User: My target is the twitching motility protein PilT from Clostridiaceae: MVQVITGEKGAGKTKKLISIANEMISSTKGHIVYISNNMENIFDLNSRIRLIDTSQFPISSIDSFLGFVYGIISEDYDIDTIFIDNLNNIFKDNFELVEEFIKNIKFAEEKYGISFILGIRAPENRTFNVEAEYLAV
The starting design is a 94-residue minibinder: NDDDDDDDDDRERMRKMGTRGFREVFEKSGSPQIAFLLIRLLVRHFKETGEAPDPEEFAAYTLLRENEEELLAAADEREREVFEEFKEIFEKHQ

In silico complex, binder last:
Amino acid sequence: MVQVITGEKGAGKTKKLISIANEMISSTKGHIVYISNNMENIFDLNSRIRLIDTSQFPISSIDSFLGFVYGIISEDYDIDTIFIDNLNNIFKDNFELVEEFIKNIKFAEEKYGISFILGIRAPENRTFNVEAEYLAV
Amino acid sequence: NDDDDDDDDDRERMRKMGTRGFREVFEKSGSPQIAFLLIRLLVRHFKETGEAPDPEEFAAYTLLRENEEELLAAADEREREVFEEFKEIFEKHQ
């Protein structure tokens, strides 16, 4: 499943993502990966969750970040869910690239059963031209 | 062209994209975490297939070996073990 949380800066997206991840890790048989470019509040994340810090990554292209995510999937076959906080910061608010990224990771979801939960800074009711479930903040 | 029998091709494509992605990020960040993700990716592929590394994988190996001292200084015991396994695999095929 691909799920999206949208909201403006300060709307509580990160707290919601961390809450979902912490709830999920206690019941999952697989691994939980959390990708974040902002390490504030990350101390609340359960230590069993694999945290990947992208705050110093000079990533600005969809191919580079998609490859990075595919690399994570390829090195760990036991992933249940991947969380990506602040996804649009990678693409500098280019929402067409965000849509293209979501379209590409749906391949991994459909083929390998990996779930994705994405935090995107955008107006709370923003929708994207791709199939995704929207979660309330 | 997306039939059920090409899962191995999809895995290979993802692995190749992953190799490039991890290497690019490591080159620009120097992150030991990303280096060890790349190492684990390459070791897993070899252990599953037994295939000799391709030129792009050797380029990644060379880059990682050039940074060995810093990577091992940051490594825990398990990461050190996988780094030694990584070297054995790639040196066997040179």
How does it sit on the target?

Reply: It binds, in the model, through two helices. All structures and outcomes here are computed, with verdicts drawn from predicted interface scores rather than measured affinities.

On binder helix 1, M14, M17, F22 and V25 cover a largely hydrophobic target surface that includes F57, I59, F68, Y70, G71 and I72, while binder D10 forms a salt bridge with target K111. On helix 2, I34 meets target F57 and F68, and binder L37, R40, L41 and R44 gather around target E75.

User: What does F22L/K28R do?

Reply: It is predicted to diminish binding sharply. In helix 1, F22 rests against target F68, G71 and I72, and the smaller leucine no longer reaches I72. R28 keeps the lysine's contact with target P58 and adds hydrogen bonds to that residue's backbone and to S60. Losing the aromatic ring may outweigh these gains, though the substitutions are not tested separately. The starting design remains the baseline.

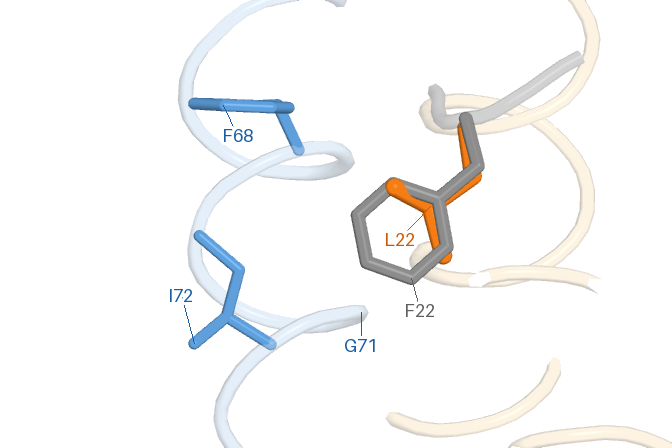
F22L beside target F68, G71 and I72, with the old side chain gray, the new one orange and target residues blue. Here and below, any dashes link polar atoms that lie close in one sampled model; some don't hold up in repeat predictions, and the text doesn't count them.

User: What about Q33D?

Reply: This candidate is a poorer predicted binder and is dropped. Q33, in helix 2, hydrogen-bonds to the backbone of target L51 and touches I52, whereas aspartate holds no lasting contact. It is shorter, negatively charged and unable to donate a side-chain hydrogen bond, any of which could matter.

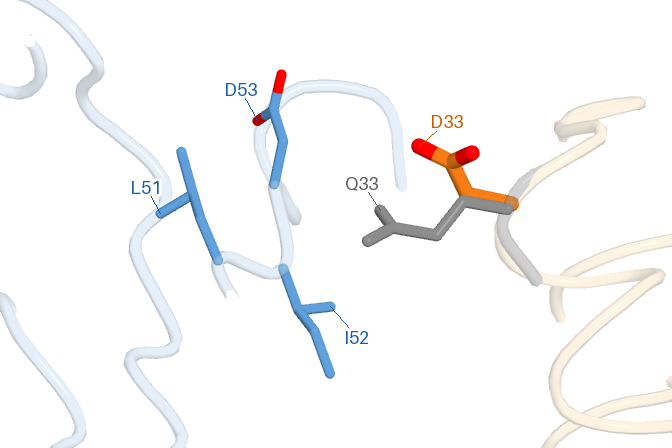
Q33D with target L51, I52 and D53.

User: And G21A?

Reply: Predicted binding is improved. The glycine in helix 1 only grazes target S64, G67 and F68, while alanine settles against G67 and F68. Binder S29 also gains contact with target F57. The methyl group probably fills a small gap, and alanine favors a helix more than glycine does. G21A joins the baseline.

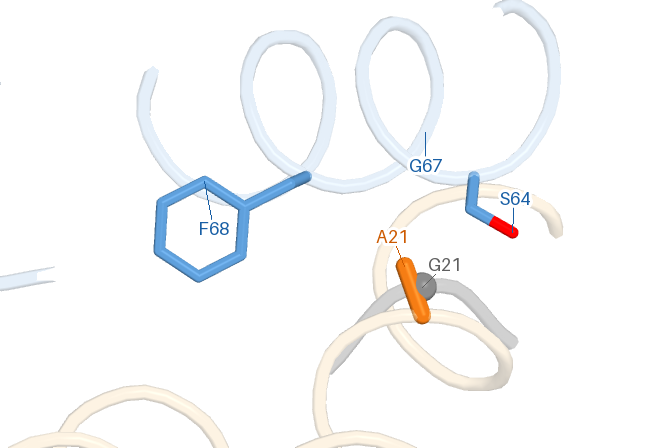
G21A with target S64, G67 and F68.

User: How does M17A/V25I/L37H fare?

Reply: It is superior by the score, and all three substitutions are carried forward. In helix 1, I25 keeps valine's contacts with target F57 and I59 and also reaches F68, while A17 gives up most of methionine's contact with target L66, G67 and Y70. In helix 2, L37 simply lies against target E75, but histidine hydrogen-bonds to it and touches I72.

Elsewhere, backbone hydrogen bonds appear from binder D7 and R11 to target Y112, and binder Q33 loses its bonds to the target backbone. Fuller hydrophobic packing and a polar partner for E75 are plausible benefits, but no single substitution can take the credit.

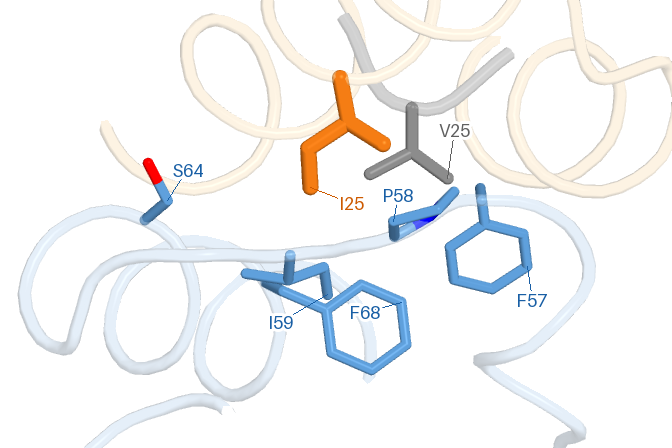
V25I with target F57, P58, I59, S64 and F68.

User: What happens with F22L/I25A/I34A?

Reply: Predicted binding is greatly reduced, so the baseline stands. L22 retains target F68 but loses G71 and I72. A25 merely brushes target F57 and P58, where isoleucine meets F57, I59 and F68. A34 keeps target F57 but loses F68. Shrinking these side chains together probably hollows out the hydrophobic center of the interface.

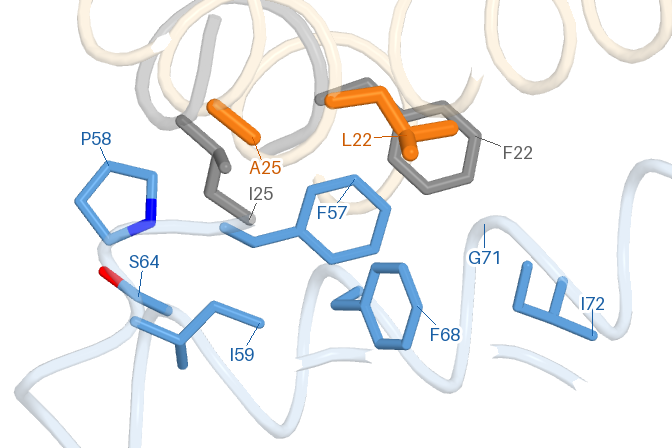
I25A and F22L with target F57, I59, F68, G71 and I72.

User: What about E48A/F58R?

Reply: The pair is predicted to be helpful and enters the baseline. E48, in helix 2, leans on target Y77, and alanine gives that up. Binder position 58, in helix 3, has no stable target contact as either phenylalanine or arginine. The contacts do not explain the gain, although making an acidic binder less negative might contribute.

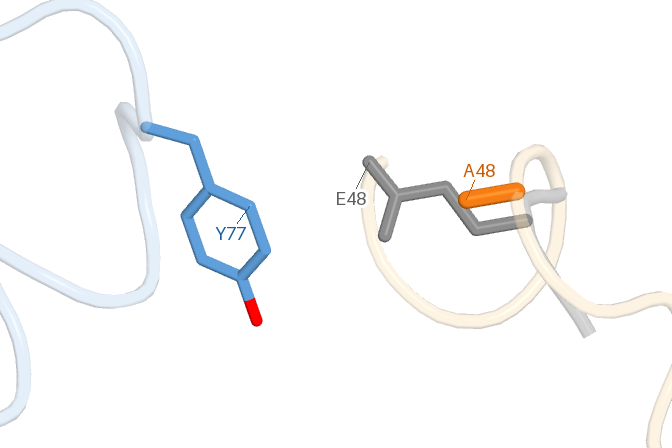
E48A with target Y77.

User: How does D7F/D10V/Q33H compare?

Reply: It is a far poorer predicted binder and is set aside. D7 and D10, in helix 1, both form salt bridges with target K111. Their replacements offer nonpolar contact, F7 with target Y112 and V10 with F107 and Y112, but the bridges disappear, as does D7's backbone hydrogen bond to Y112. H33 stays against target Q56 and F57 and adds a hydrogen bond to Q56. Lost charge pairing is a likely cause, though it is not isolated.

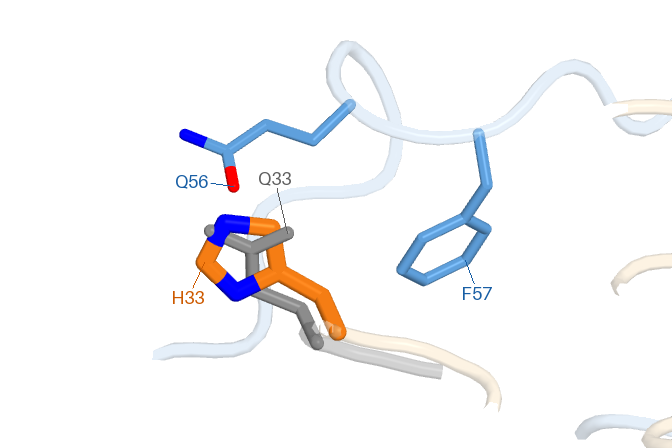
Q33H with target Q56 and F57.

User: And I34F alone?

Reply: It is predicted to be very harmful. I34, in helix 2, nestles against target F57 and F68. Phenylalanine keeps F68 but trades F57 for target I52, suggesting that the larger, flat ring cannot sit where the branched side chain does. Shape appears to matter as well as hydrophobicity, and I34 stays.

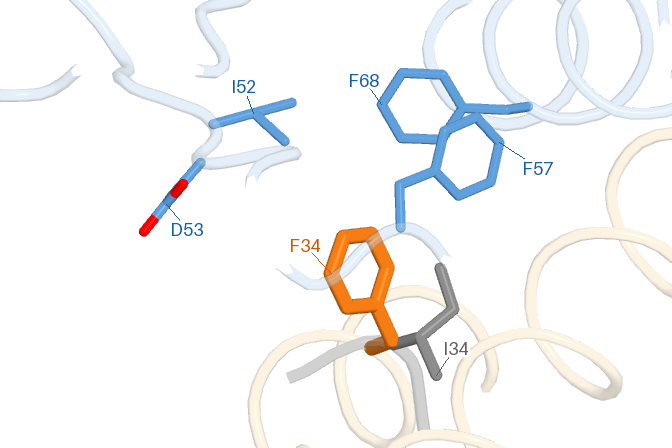
I34F with target I52, D53, F57 and F68.

User: What does R13M do?

Reply: Predicted binding is essentially unchanged. R13, in helix 1, has no persistent target partner, while methionine reaches target Y70 and F107. Meanwhile, binder R15 loses its packing against target S74. Added hydrophobic contact need not bring a net gain, and the baseline keeps R13.

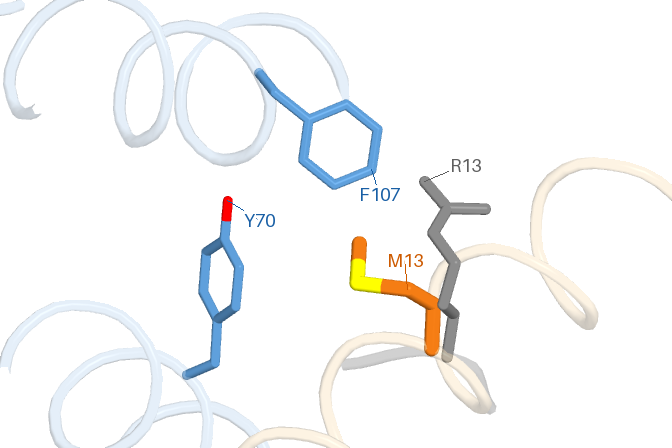
R13M with target Y70 and F107.

User: What about D6N/R11K?

Reply: These helix 1 substitutions are predicted to be harmless, but offer no advantage and are not kept. N6 loses aspartate's faint contact with target K111. K11 still touches target Y112, without arginine's contact with Y77 or the backbone hydrogen bond to Y112. New contacts from binder M14 to target A108 and K111 may compensate.

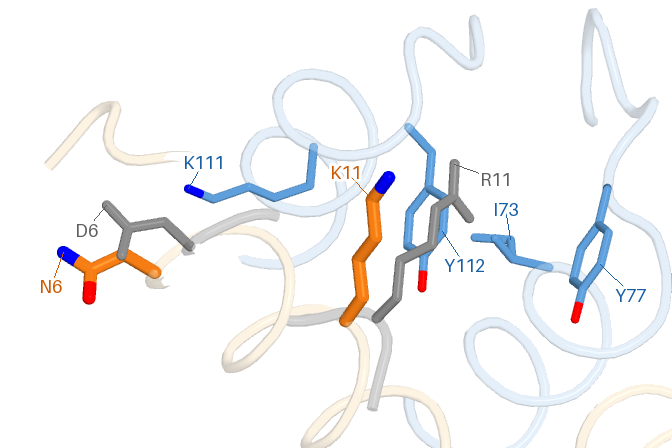
R11K and D6N with target I73, Y77, K111 and Y112.

User: And D6S/R15N/L41K?

Reply: This candidate is far inferior by the score, leaving the baseline in place. S6 loses the marginal contact with target K111. R15, in helix 1, lies against target S74 and makes a backbone hydrogen bond to it, whereas asparagine hardly reaches it. In helix 2, K41 touches target G71 and S74 just as leucine does, but brings a charge into that spot. Partly burying the charge could be costly, as could the looser hold on S74.

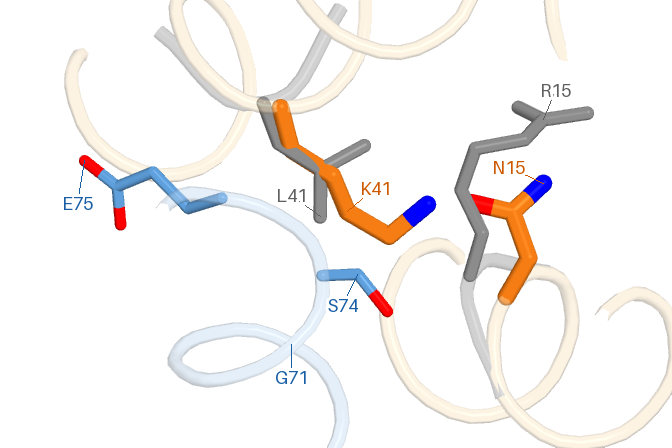
L41K and R15N with target G71, S74 and E75.

User: What comes of A21W/R44D?

Reply: The pair is predicted to diminish binding severely and is discarded. In the baseline, A21 sits against target G67, and R44 against target E75 and Y77. The candidate cannot be placed reliably on the target, so its contacts are unknown. Tryptophan is probably too bulky for alanine's space, and aspartate might repel E75.

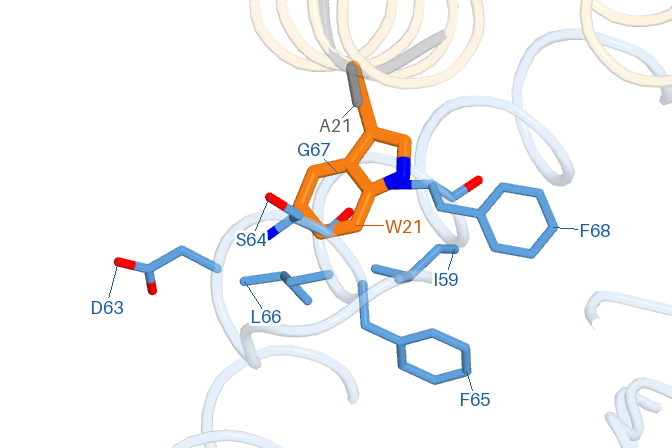
A21W laid onto the earlier design's pose, with target I59 and D63 through F68.

User: What about A21G/R44H at the same positions?

Reply: Predicted binding is strongly reduced, and neither substitution is kept. Without its methyl group, position 21 only skims target G67. H44 preserves arginine's contacts with target E75 and Y77 and adds a hydrogen bond to the S74 backbone, while binder Q33 loses target F57. Undoing the helpful G21A probably explains part of the drop, but histidine may carry its own cost.

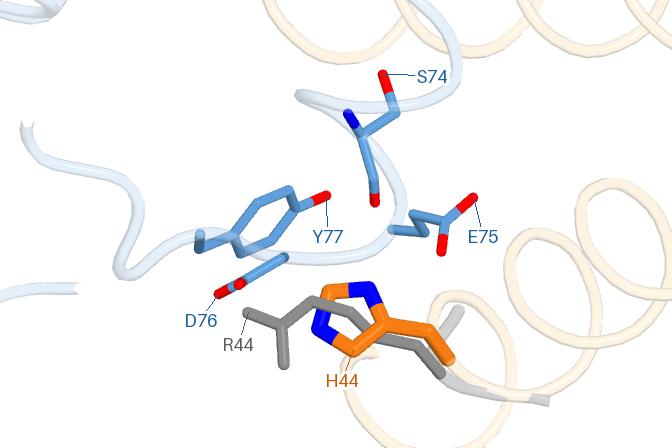
R44H with target S74, E75, D76 and Y77.

User: How does I34K fare?

Reply: It is a much poorer predicted binder, so I34 is retained. Isoleucine fits against target F57 and F68, whereas the lysine candidate yields no trustworthy arrangement of the complex. Presumably a charged group is hard to bury against those rings. Together with I34F, this suggests a site sensitive to both polarity and shape.

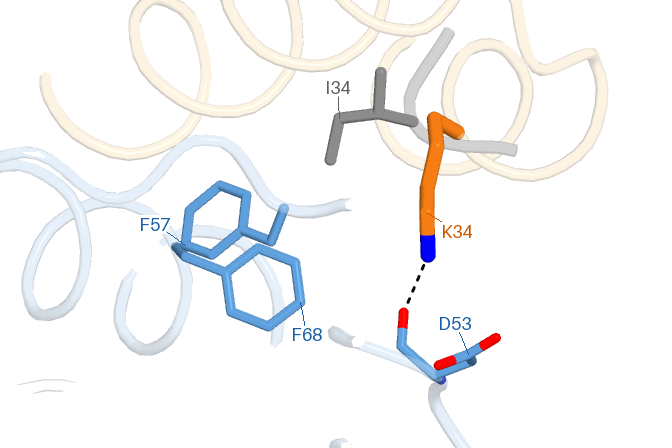
I34K with target D53, F57 and F68.

User: And D6E/R15S/A21S?

Reply: This set is inferior by the score and is not adopted. E6 loses the slight contact with target K111, and S15 keeps the backbone hydrogen bond to target S74 but not arginine's packing. S21 still meets target G67 and adds hydrogen bonds to the backbones of S64 and F68. Those bonds may not repay the cost of removing a hydroxyl from water, although the other substitutions cloud the attribution.

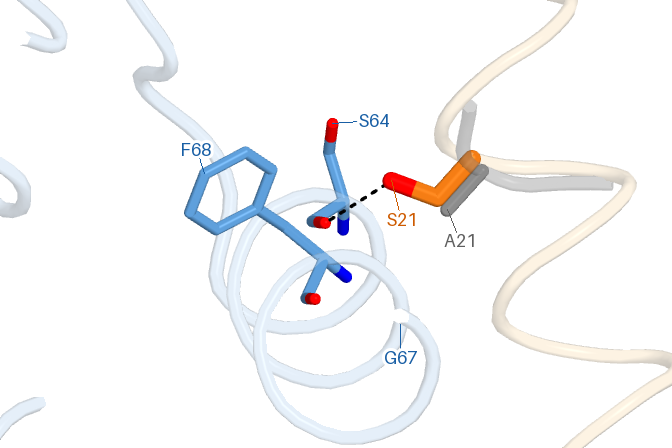
A21S with target S64, G67 and F68.

User: What does F22M/L41P do?

Reply: It is predicted to be highly harmful, and the baseline holds. M22 reaches target F68, G71 and I72, as phenylalanine does. P41 keeps target S74 but exchanges G71 for E75, while binder H37 loses target I52 and binder R44 loses E75. Proline lacks the backbone hydrogen that a helix uses, so distortion of helix 2 is a reasonable inference. Methionine may also fit less snugly than a ring.

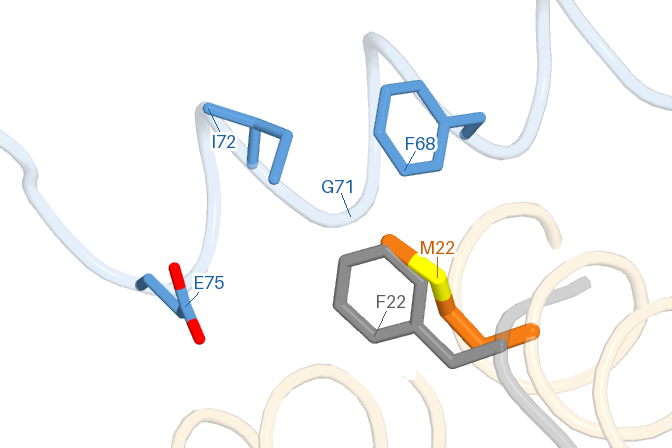
F22M with target F68, G71, I72 and E75.

User: What about R44G?

Reply: Predicted binding is about unchanged, and the baseline keeps R44. Glycine gives up arginine's contacts with target E75 and Y77, and binder L41 loses target G71, so these contacts seem dispensable. That points toward position 21 in the earlier paired candidates, without excluding a specific penalty for aspartate or histidine at 44.

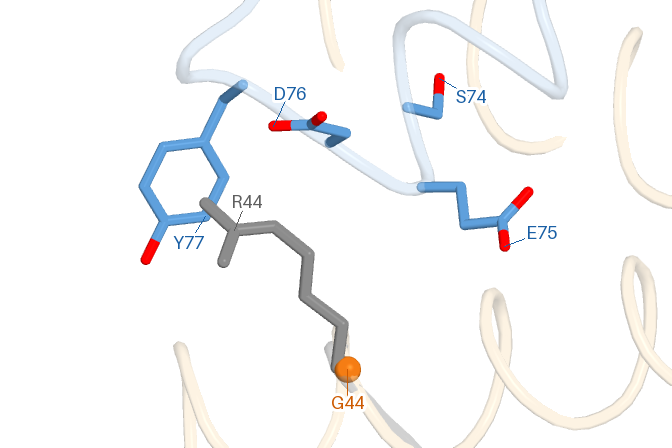
R44G with target S74, E75, D76 and Y77.

User: Which design comes out best overall?

Reply: The one carrying M17A/G21A/V25I/L37H/E48A/F58R is a far better predicted binder than the start, and its interface is modelled with confidence.
Its sequence is: NDDDDDDDDDRERMRKAGTRAFREIFEKSGSPQIAFHLIRLLVRHFKATGEAPDPEERAAYTLLRENEEELLAAADEREREVFEEFKEIFEKHQ

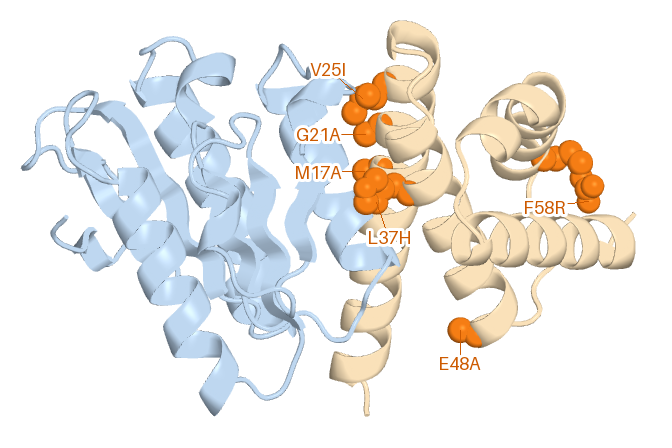
The whole final complex, with the target pale blue, the binder pale orange and side chains that differ from the start as orange spheres.

User: What does this target want from a binder?

Reply: The predictions favor a closely fitted hydrophobic center, with binder F22, I25 and I34 covering target F57, I59, F68, G71 and I72, and a small alanine at 21 against target G67. Single substitutions support alanine over glycine at 21, and isoleucine over phenylalanine or lysine at 34. The case for an aromatic ring at 22 and isoleucine at 25 rests on combined changes.

Around that center, the favored design has aspartates at 7 and 10 for target K111, R15 and a nonpolar L41 beside target S74, and H37 and R40 as polar partners for target E75, though none is tested alone. Glutamine is preferred to aspartate at 33. Binder positions 6, 11, 13 and 44 each tolerate at least one substitution.

The predictions argue against shrinking the central side chains together or putting a charge or an aromatic ring at 34. Less directly, they disfavor bulk at 21, lysine or proline at 41, and trading the salt bridges to target K111 for nonpolar contact.